Engineer: The target is the transcriptional regulatory protein SrrA from unclassified Lachnospiraceae, possibly just one domain: MQPVTSSVLSFPGLEIKLYQRRVLRDGEDVPLTRLEYGTLAYLASSPGRVFTQEQIFEAVWDMDSDSCHSSVVNVIYNLRKKIEADSRNPMYIKTLLGVGYKFDMQSSGG

The starting binder is a nanobody: DVQLQESGGGLVQAGGSLRLSCAASGSVSRFLFMGWWRQAPGKEREFVARIFKGGSTALADSVKGRFTISIDSAENTLALQMNRLKPEDTAVYYCFADLRRIYWGQGTQVTVSS

Computed backbone of the complex, before any changes:
Amino acid sequence: MQPVTSSVLSFPGLEIKLYQRRVLRDGEDVPLTRLEYGTLAYLASSPGRVFTQEQIFEAVWDMDSDSCHSSVVNVIYNLRKKIEADSRNPMYIKTLLGVGYKFDMQSSGG
Amino acid sequence: DVQLQESGGGLVQAGGSLRLSCAASGSVSRFLFMGWWRQAPGKEREFVARIFKGGSTALADSVKGRFTISIDSAENTLALQMNRLKPEDTAVYYCFADLRRIYWGQGTQVTVSS
């Protein structure tokens, strides 16, 4: 069974298919690692809300398999390179220095 | 290894209420989101509600104002409070969760008599 309605977070230029754990940038699949996908989906679940690194870690990382080498900072860096037109000037994932990260884009229809 | 187990389905008169529960087994403190879908006979499965860790919720327009989704993070138990039920709400209700993978429950029947 393929869920259709509200199983997708839709934003200008970006779709997050929650049920398939897939992301489309301008209609094209963007391959993300498990941590990159989870981080993106978690932030995009509450546009405009700031999440700390600890909150992201607790929601997305698996302590048994993920916690040894990858950091939230490194995952955000790599995620931006894959979905931002200019990762130095991001439009989706914003840093609030000393606080955390937010997804700063309004839903395009949901 | 995780299993989702629904409960709380049954027969209820129109205007009545039911509360569905979905319990997740195993180590599930690290969910990304959980939710409910439903499928009426002869119809496609339709989204009902979801909740992300951190509390962000979405509900289908057809159930807004009547259904409430919640989760007890200490028990990892998802609930769907269904009020002012209508015959159109009759369906099998499925729990789903993203616990780094997508899991589905087996479903629980809700029947609303007119």

Numbering is sequential along each chain, with no antibody scheme. How does the binder sit?

Analyst: The structures and binding effects here are all computed, and only experiments could confirm them. Binder F33, R50 and F52 gather around target L18, while I102 lies against target Y19 and R21. Binder D98 forms a salt bridge with that arginine, and G54 and S56 hydrogen-bond to target R49 and S45. Each trial mutates the best design so far, the template.

Engineer: Does R30P+F52W+D98G undermine what the starting template does well?

Analyst: Yes, predicted binding falls sharply. Binder R30 touched target M63, F52 rested on target L18 and S45, and D98 paired with target R21. The variant has no reliable pose. Glycine cannot keep the salt bridge and tryptophan may crowd its site, but no single mutation can be blamed.

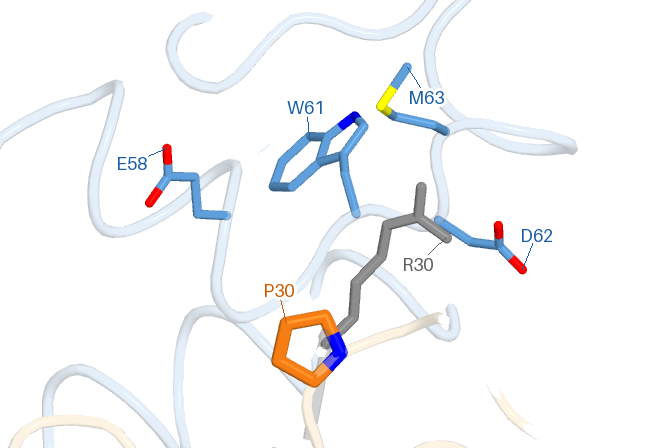
R30P overlaid on the template's pose near target E58, W61, D62 and M63, with the old side chain gray, the new orange and target residues blue. Here and below, any dashes link polar atoms that lie close in one sampled model; the description keeps to bonds found in a majority of the models.

Engineer: In which direction does L99K+R100I+R101G push binding?

Analyst: Upward, by prediction, so this becomes the template. In CDR3, K99 reaches target D62, whereas leucine had no steady partner. I100 gives up arginine's hydrogen bonds to the backbone of target V60 and W61 and lies against target R34 and D62. G101 grazes target R21, and binder W104 leaves target Y19. Moving positive charge away from an arginine and toward an aspartate may help, though the mutations' separate effects are unknown.

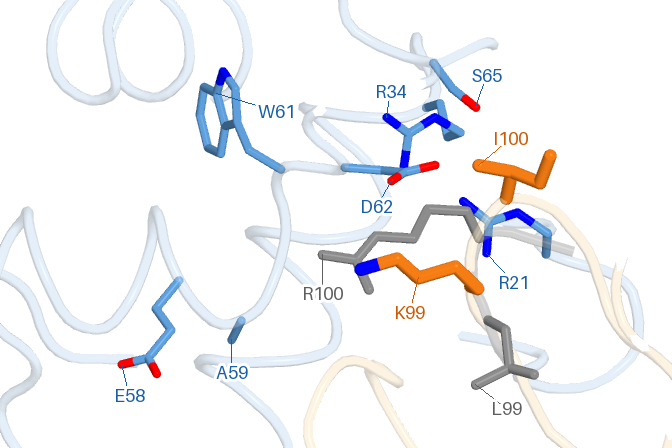
R100I and L99K, with target residues including R34, W61 and D62.

Engineer: Can you tell me whether F96P improves or worsens binding?

Analyst: It improves predicted binding and is carried forward. Both residues touch target Y19 from CDR3. Binder D98 gains packing against target R21, while binder F52, K53 and K99 lose contact with target Y42, E58 and D62, respectively. Those contacts hardly explain the gain; proline may stiffen the loop helpfully.

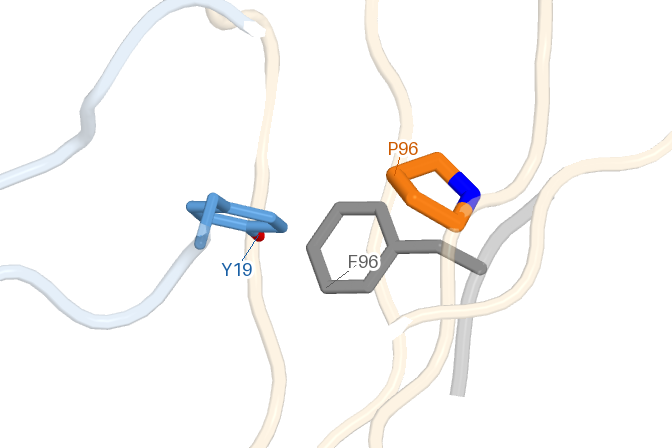
F96P beside target Y19.

Engineer: Does R30Y leave binding intact?

Analyst: Yes, and the predicted improvement is large, so Y30 joins the template. In CDR1, arginine only brushed target D62 and M63. Tyrosine both rests against D62 and hydrogen-bonds to it, suggesting that a ring bearing a donor suits this spot better than a flexible charge. Binder L32, F52 and K53 also pick up target A59, Y42 and E58, respectively, though D98 loses its packing against target R21.

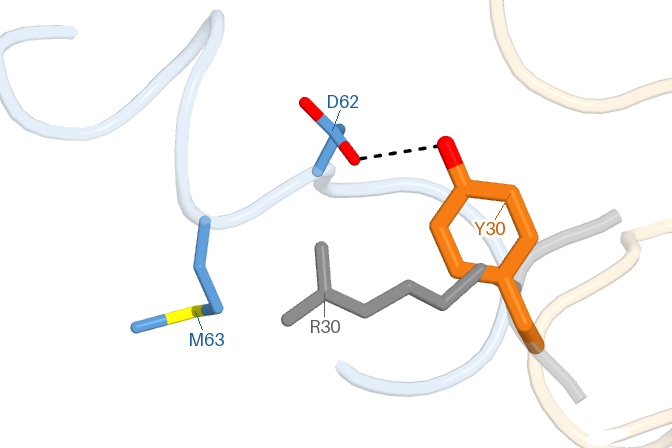
R30Y with target D62 and M63.

Engineer: Does the K53Y variant outperform the template?

Analyst: No, it is predicted to underperform badly. Binder K53, in CDR2, lies against target E58 and A59, and the variant finds no dependable pose. Losing a positive charge beside the glutamate could be responsible, as could the ring's bulk.

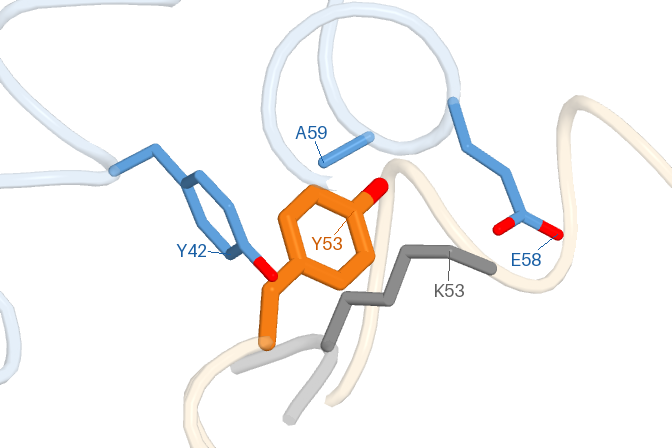
K53Y overlaid on the template's pose near target Y42, E58 and A59.

Engineer: My colleague thinks F33D+G54Y+I100W binds more poorly than the template. Is that true?

Analyst: The predictions agree, by a wide margin. Binder F33 covered target L18 and Y19, the G54 backbone bonded to target R49, and I100 touched target R34 and D62. The new placement is uncertain. A charge on a hydrophobic patch, or added bulk at either other position, could explain the loss.

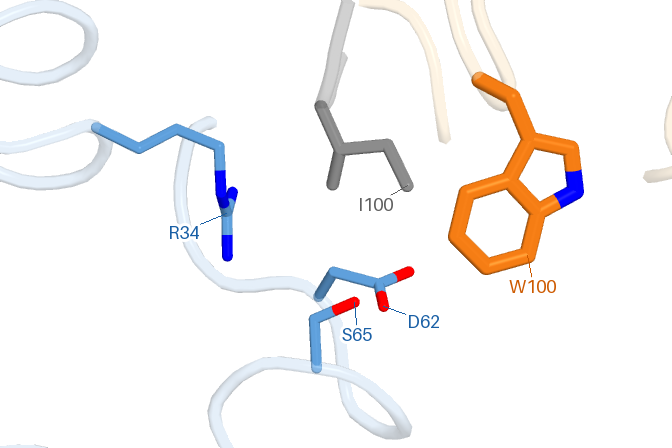
I100W overlaid on the template's pose near target R34, D62 and S65.

Engineer: Does L59F undermine the template's binding?

Analyst: No, it is expected to keep pace, and the template retains L59. This CDR2 leucine has no steady target contact. Phenylalanine's backbone gains a hydrogen bond to target S6, but its ring finds no partner, which may be why little changes.

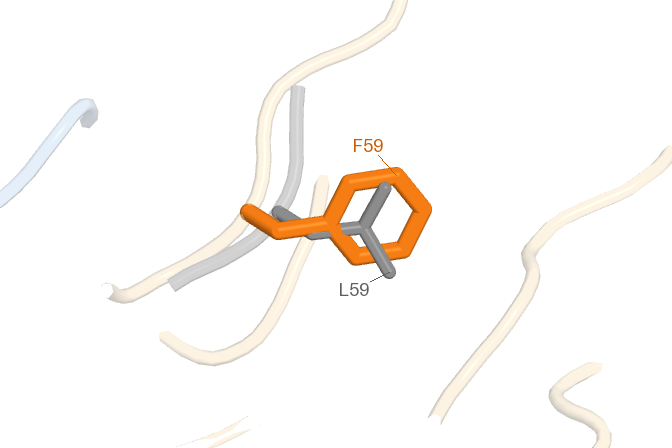
L59F, with no target residue close enough to draw.

Engineer: Which way does L32T+F33Y+A58L move binding?

Analyst: Steeply downward in the predictions, with no trustworthy pose. Binder L32 sat against target Y42 and A59, and F33 against target L18 and Y19, while A58 had no stable contact. Both CDR1 mutations add a hydroxyl to a nonpolar contact, which may be costly, but the larger L58 could also contribute.

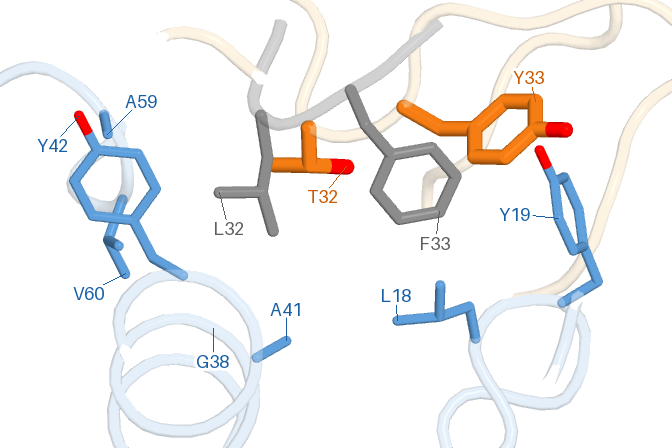
L32T and F33Y overlaid on the template's pose near target L18, Y19, Y42 and A59.

Engineer: Does K99E improve or worsen binding?

Analyst: It greatly worsens predicted binding. In the current template, binder K99 hydrogen-bonds to the backbone of target E58, A59 and W61 and touches D62. Glutamate cannot donate to those carbonyls and would probably repel the nearby acids, although the variant's pose is unresolved.

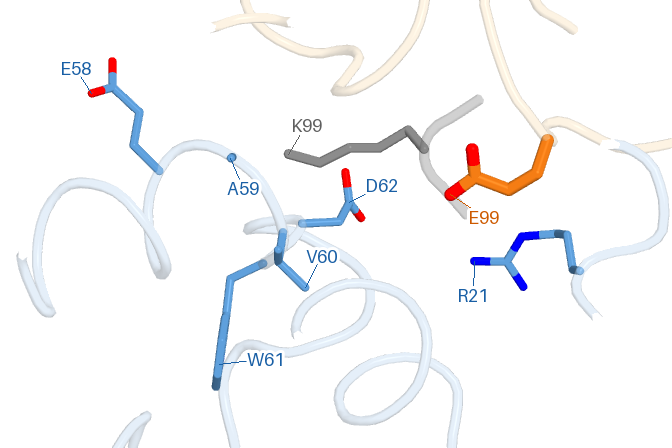
K99E overlaid on the template's pose near target E58, A59, W61 and D62.

Engineer: Does R50Q leave binding intact?

Analyst: No, it impairs modelled binding. In CDR2, arginine lies against target L18. Glutamine trades that for a hydrogen bond to target Y19, while binder F47 loses target Y19 and F52 loses target Y42. The new bond apparently does not repay the lost packing.

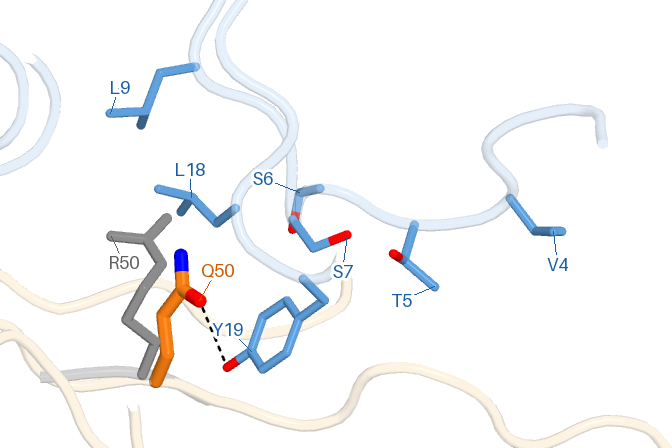
R50Q with target residues including S7, L18 and Y19.

Engineer: Does G35H+F52P+G54R outperform the template?

Analyst: No, its computed binding is far weaker, and no clear pose emerges. Binder G35 skimmed target Y19, F52 nestled among target L18, A41, Y42 and S45, and G54 bonded to target R49. Proline removes the aromatic ring, histidine adds bulk and R54 brings like charges together. Any of these might hurt.

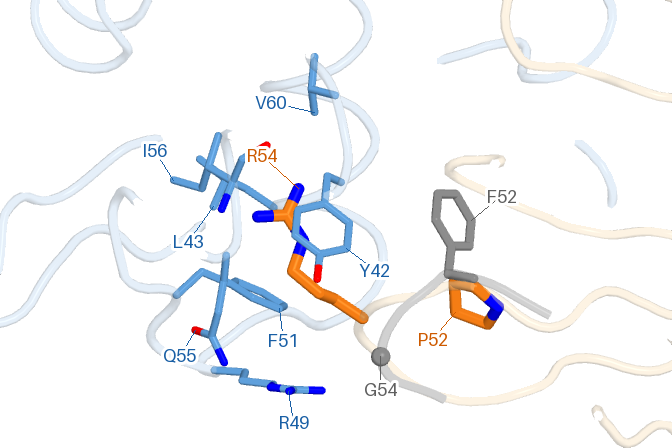
F52P and G54R overlaid on the template's pose near target Y42, R49 and F51.

Engineer: My colleague expects weaker binding from G54A+S56R+T57M. What is your opinion?

Analyst: Predicted binding is indeed much weaker. Binder G54 bonded to target R49 and S56 to the backbone of target S45, while T57 had no steady partner. Without a reliable new pose, I can only infer that this stretch of CDR2 has little room for larger side chains.

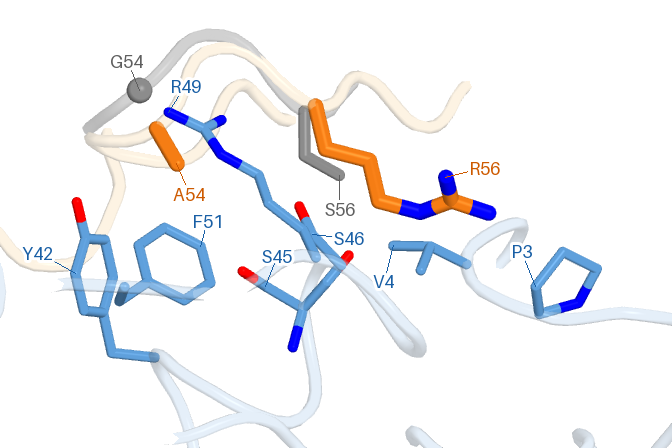
S56R and G54A overlaid on the template's pose near target S45, S46 and R49.

Engineer: Does R50F undermine what the template does well?

Analyst: Yes, severely, according to the predictions. Phenylalanine keeps the contact with target L18 and adds S7, yet binder F47 again loses target Y19. Touching the leucine seems insufficient, so arginine's shape or charge may matter too.

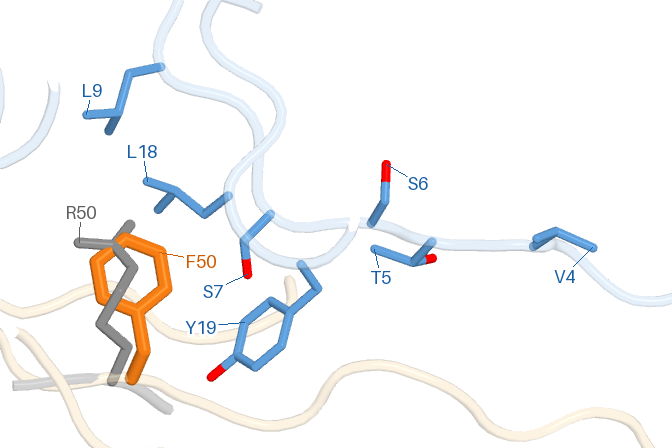
R50F with target residues including S7, L18 and Y19.

Engineer: In which direction does Y30W push binding?

Analyst: Predicted binding stays about level, so the template keeps Y30. Tryptophan reproduces both the packing and the hydrogen bond with target D62, and binder A58 gains a contact with target S6. Either aromatic donor appears to serve.

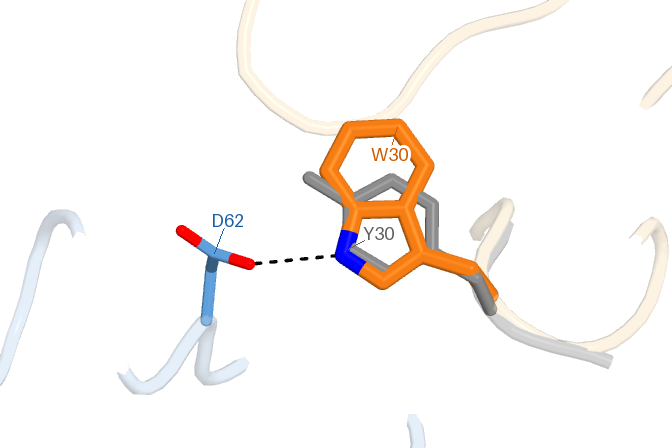
Y30W beside target D62.

Engineer: Can you tell me whether R50D helps or harms binding?

Analyst: It harms predicted binding greatly. Aspartate leaves target L18, hydrogen-bonds to target S7 and Y19, and rests against the latter. Binder W37 gains a bond to target Y19 and K53 reaches target Y42, but Y30 loses target D62 and F47 loses target Y19. All three replacements of R50 cost that F47 contact, suggesting that arginine supports the surrounding fit.

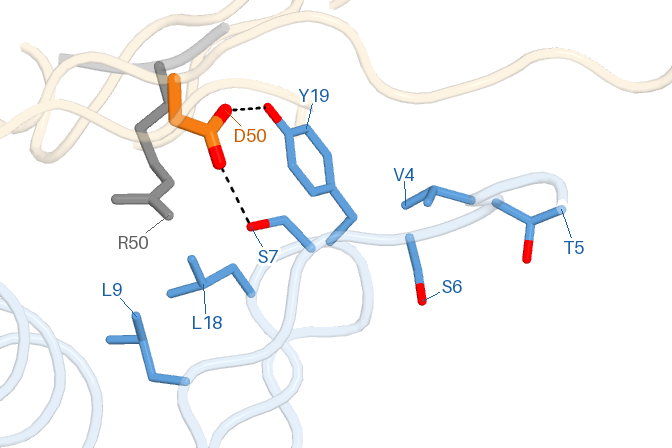
R50D with target residues including S7, L18 and Y19.

Engineer: Is binding left intact by F52Y?

Analyst: No, it is predicted to suffer heavily, with no settled pose. Binder F52 sits among target L18, A41, Y42 and S45. Tyrosine adds only a hydroxyl, so the site probably lacks either the space or a polar partner for it.

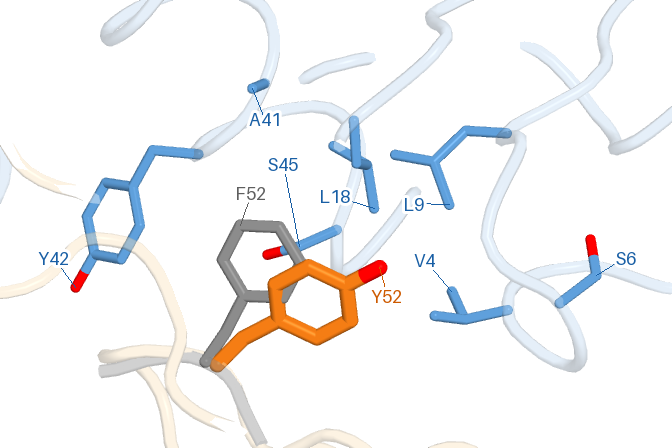
F52Y overlaid on the template's pose near target L18, A41, Y42 and S45.

Engineer: Does the I102W variant outperform the template?

Analyst: No, its modelled binding falls far short. In CDR3, tryptophan keeps isoleucine's contacts with target Y19 and R21 and adds a hydrogen bond to the backbone of target L18, while binder F47 loses target S7. These contacts do not explain so large a drop.

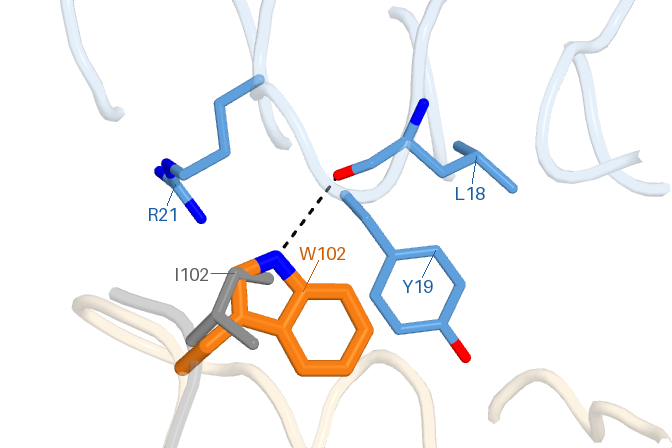
I102W with target L18, Y19 and R21.

Engineer: Which design is best overall?

Analyst: The one carrying R30Y+F96P+L99K+R100I+R101G, which has a confidently modelled interface and is predicted to bind far better than the start: DVQLQESGGGLVQAGGSLRLSCAASGSVSYFLFMGWWRQAPGKEREFVARIFKGGSTALADSVKGRFTISIDSAENTLALQMNRLKPEDTAVYYCPADKIGIYWGQGTQVTVSS

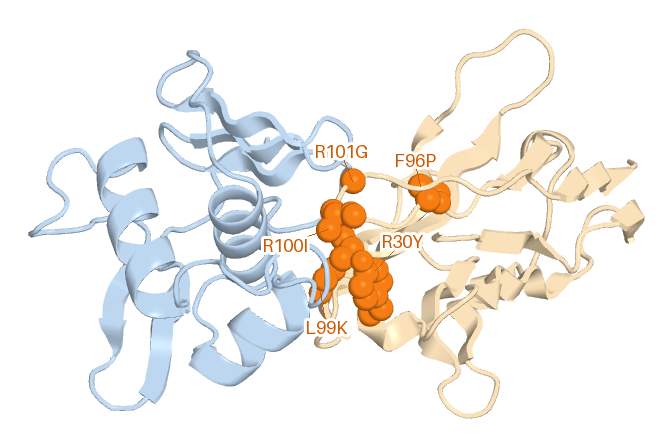
The final complex, with the target pale blue, the binder pale orange and side chains that differ from the start as orange spheres.

Engineer: What does this target want from a binder?

Analyst: Along the target's acidic stretch from E58 to D62, the predictions favor an aromatic hydrogen-bond donor at binder position 30 and lysines at 53 and 99. Around target L18 and Y19, they favor arginine at binder position 50, phenylalanine at 52, proline at 96 and isoleucine at 102. They also lean toward nonpolar L32, F33 and I100, small G54 and S56, and acidic D98 in the binder, though that evidence comes only from combined mutations.

They disfavor an acid at binder position 50 or 99, a hydroxyl on the ring at 52, and a bulky aromatic at 53 or 102. An extra hydrogen bond is no assurance of better predicted binding, especially when existing packing is lost.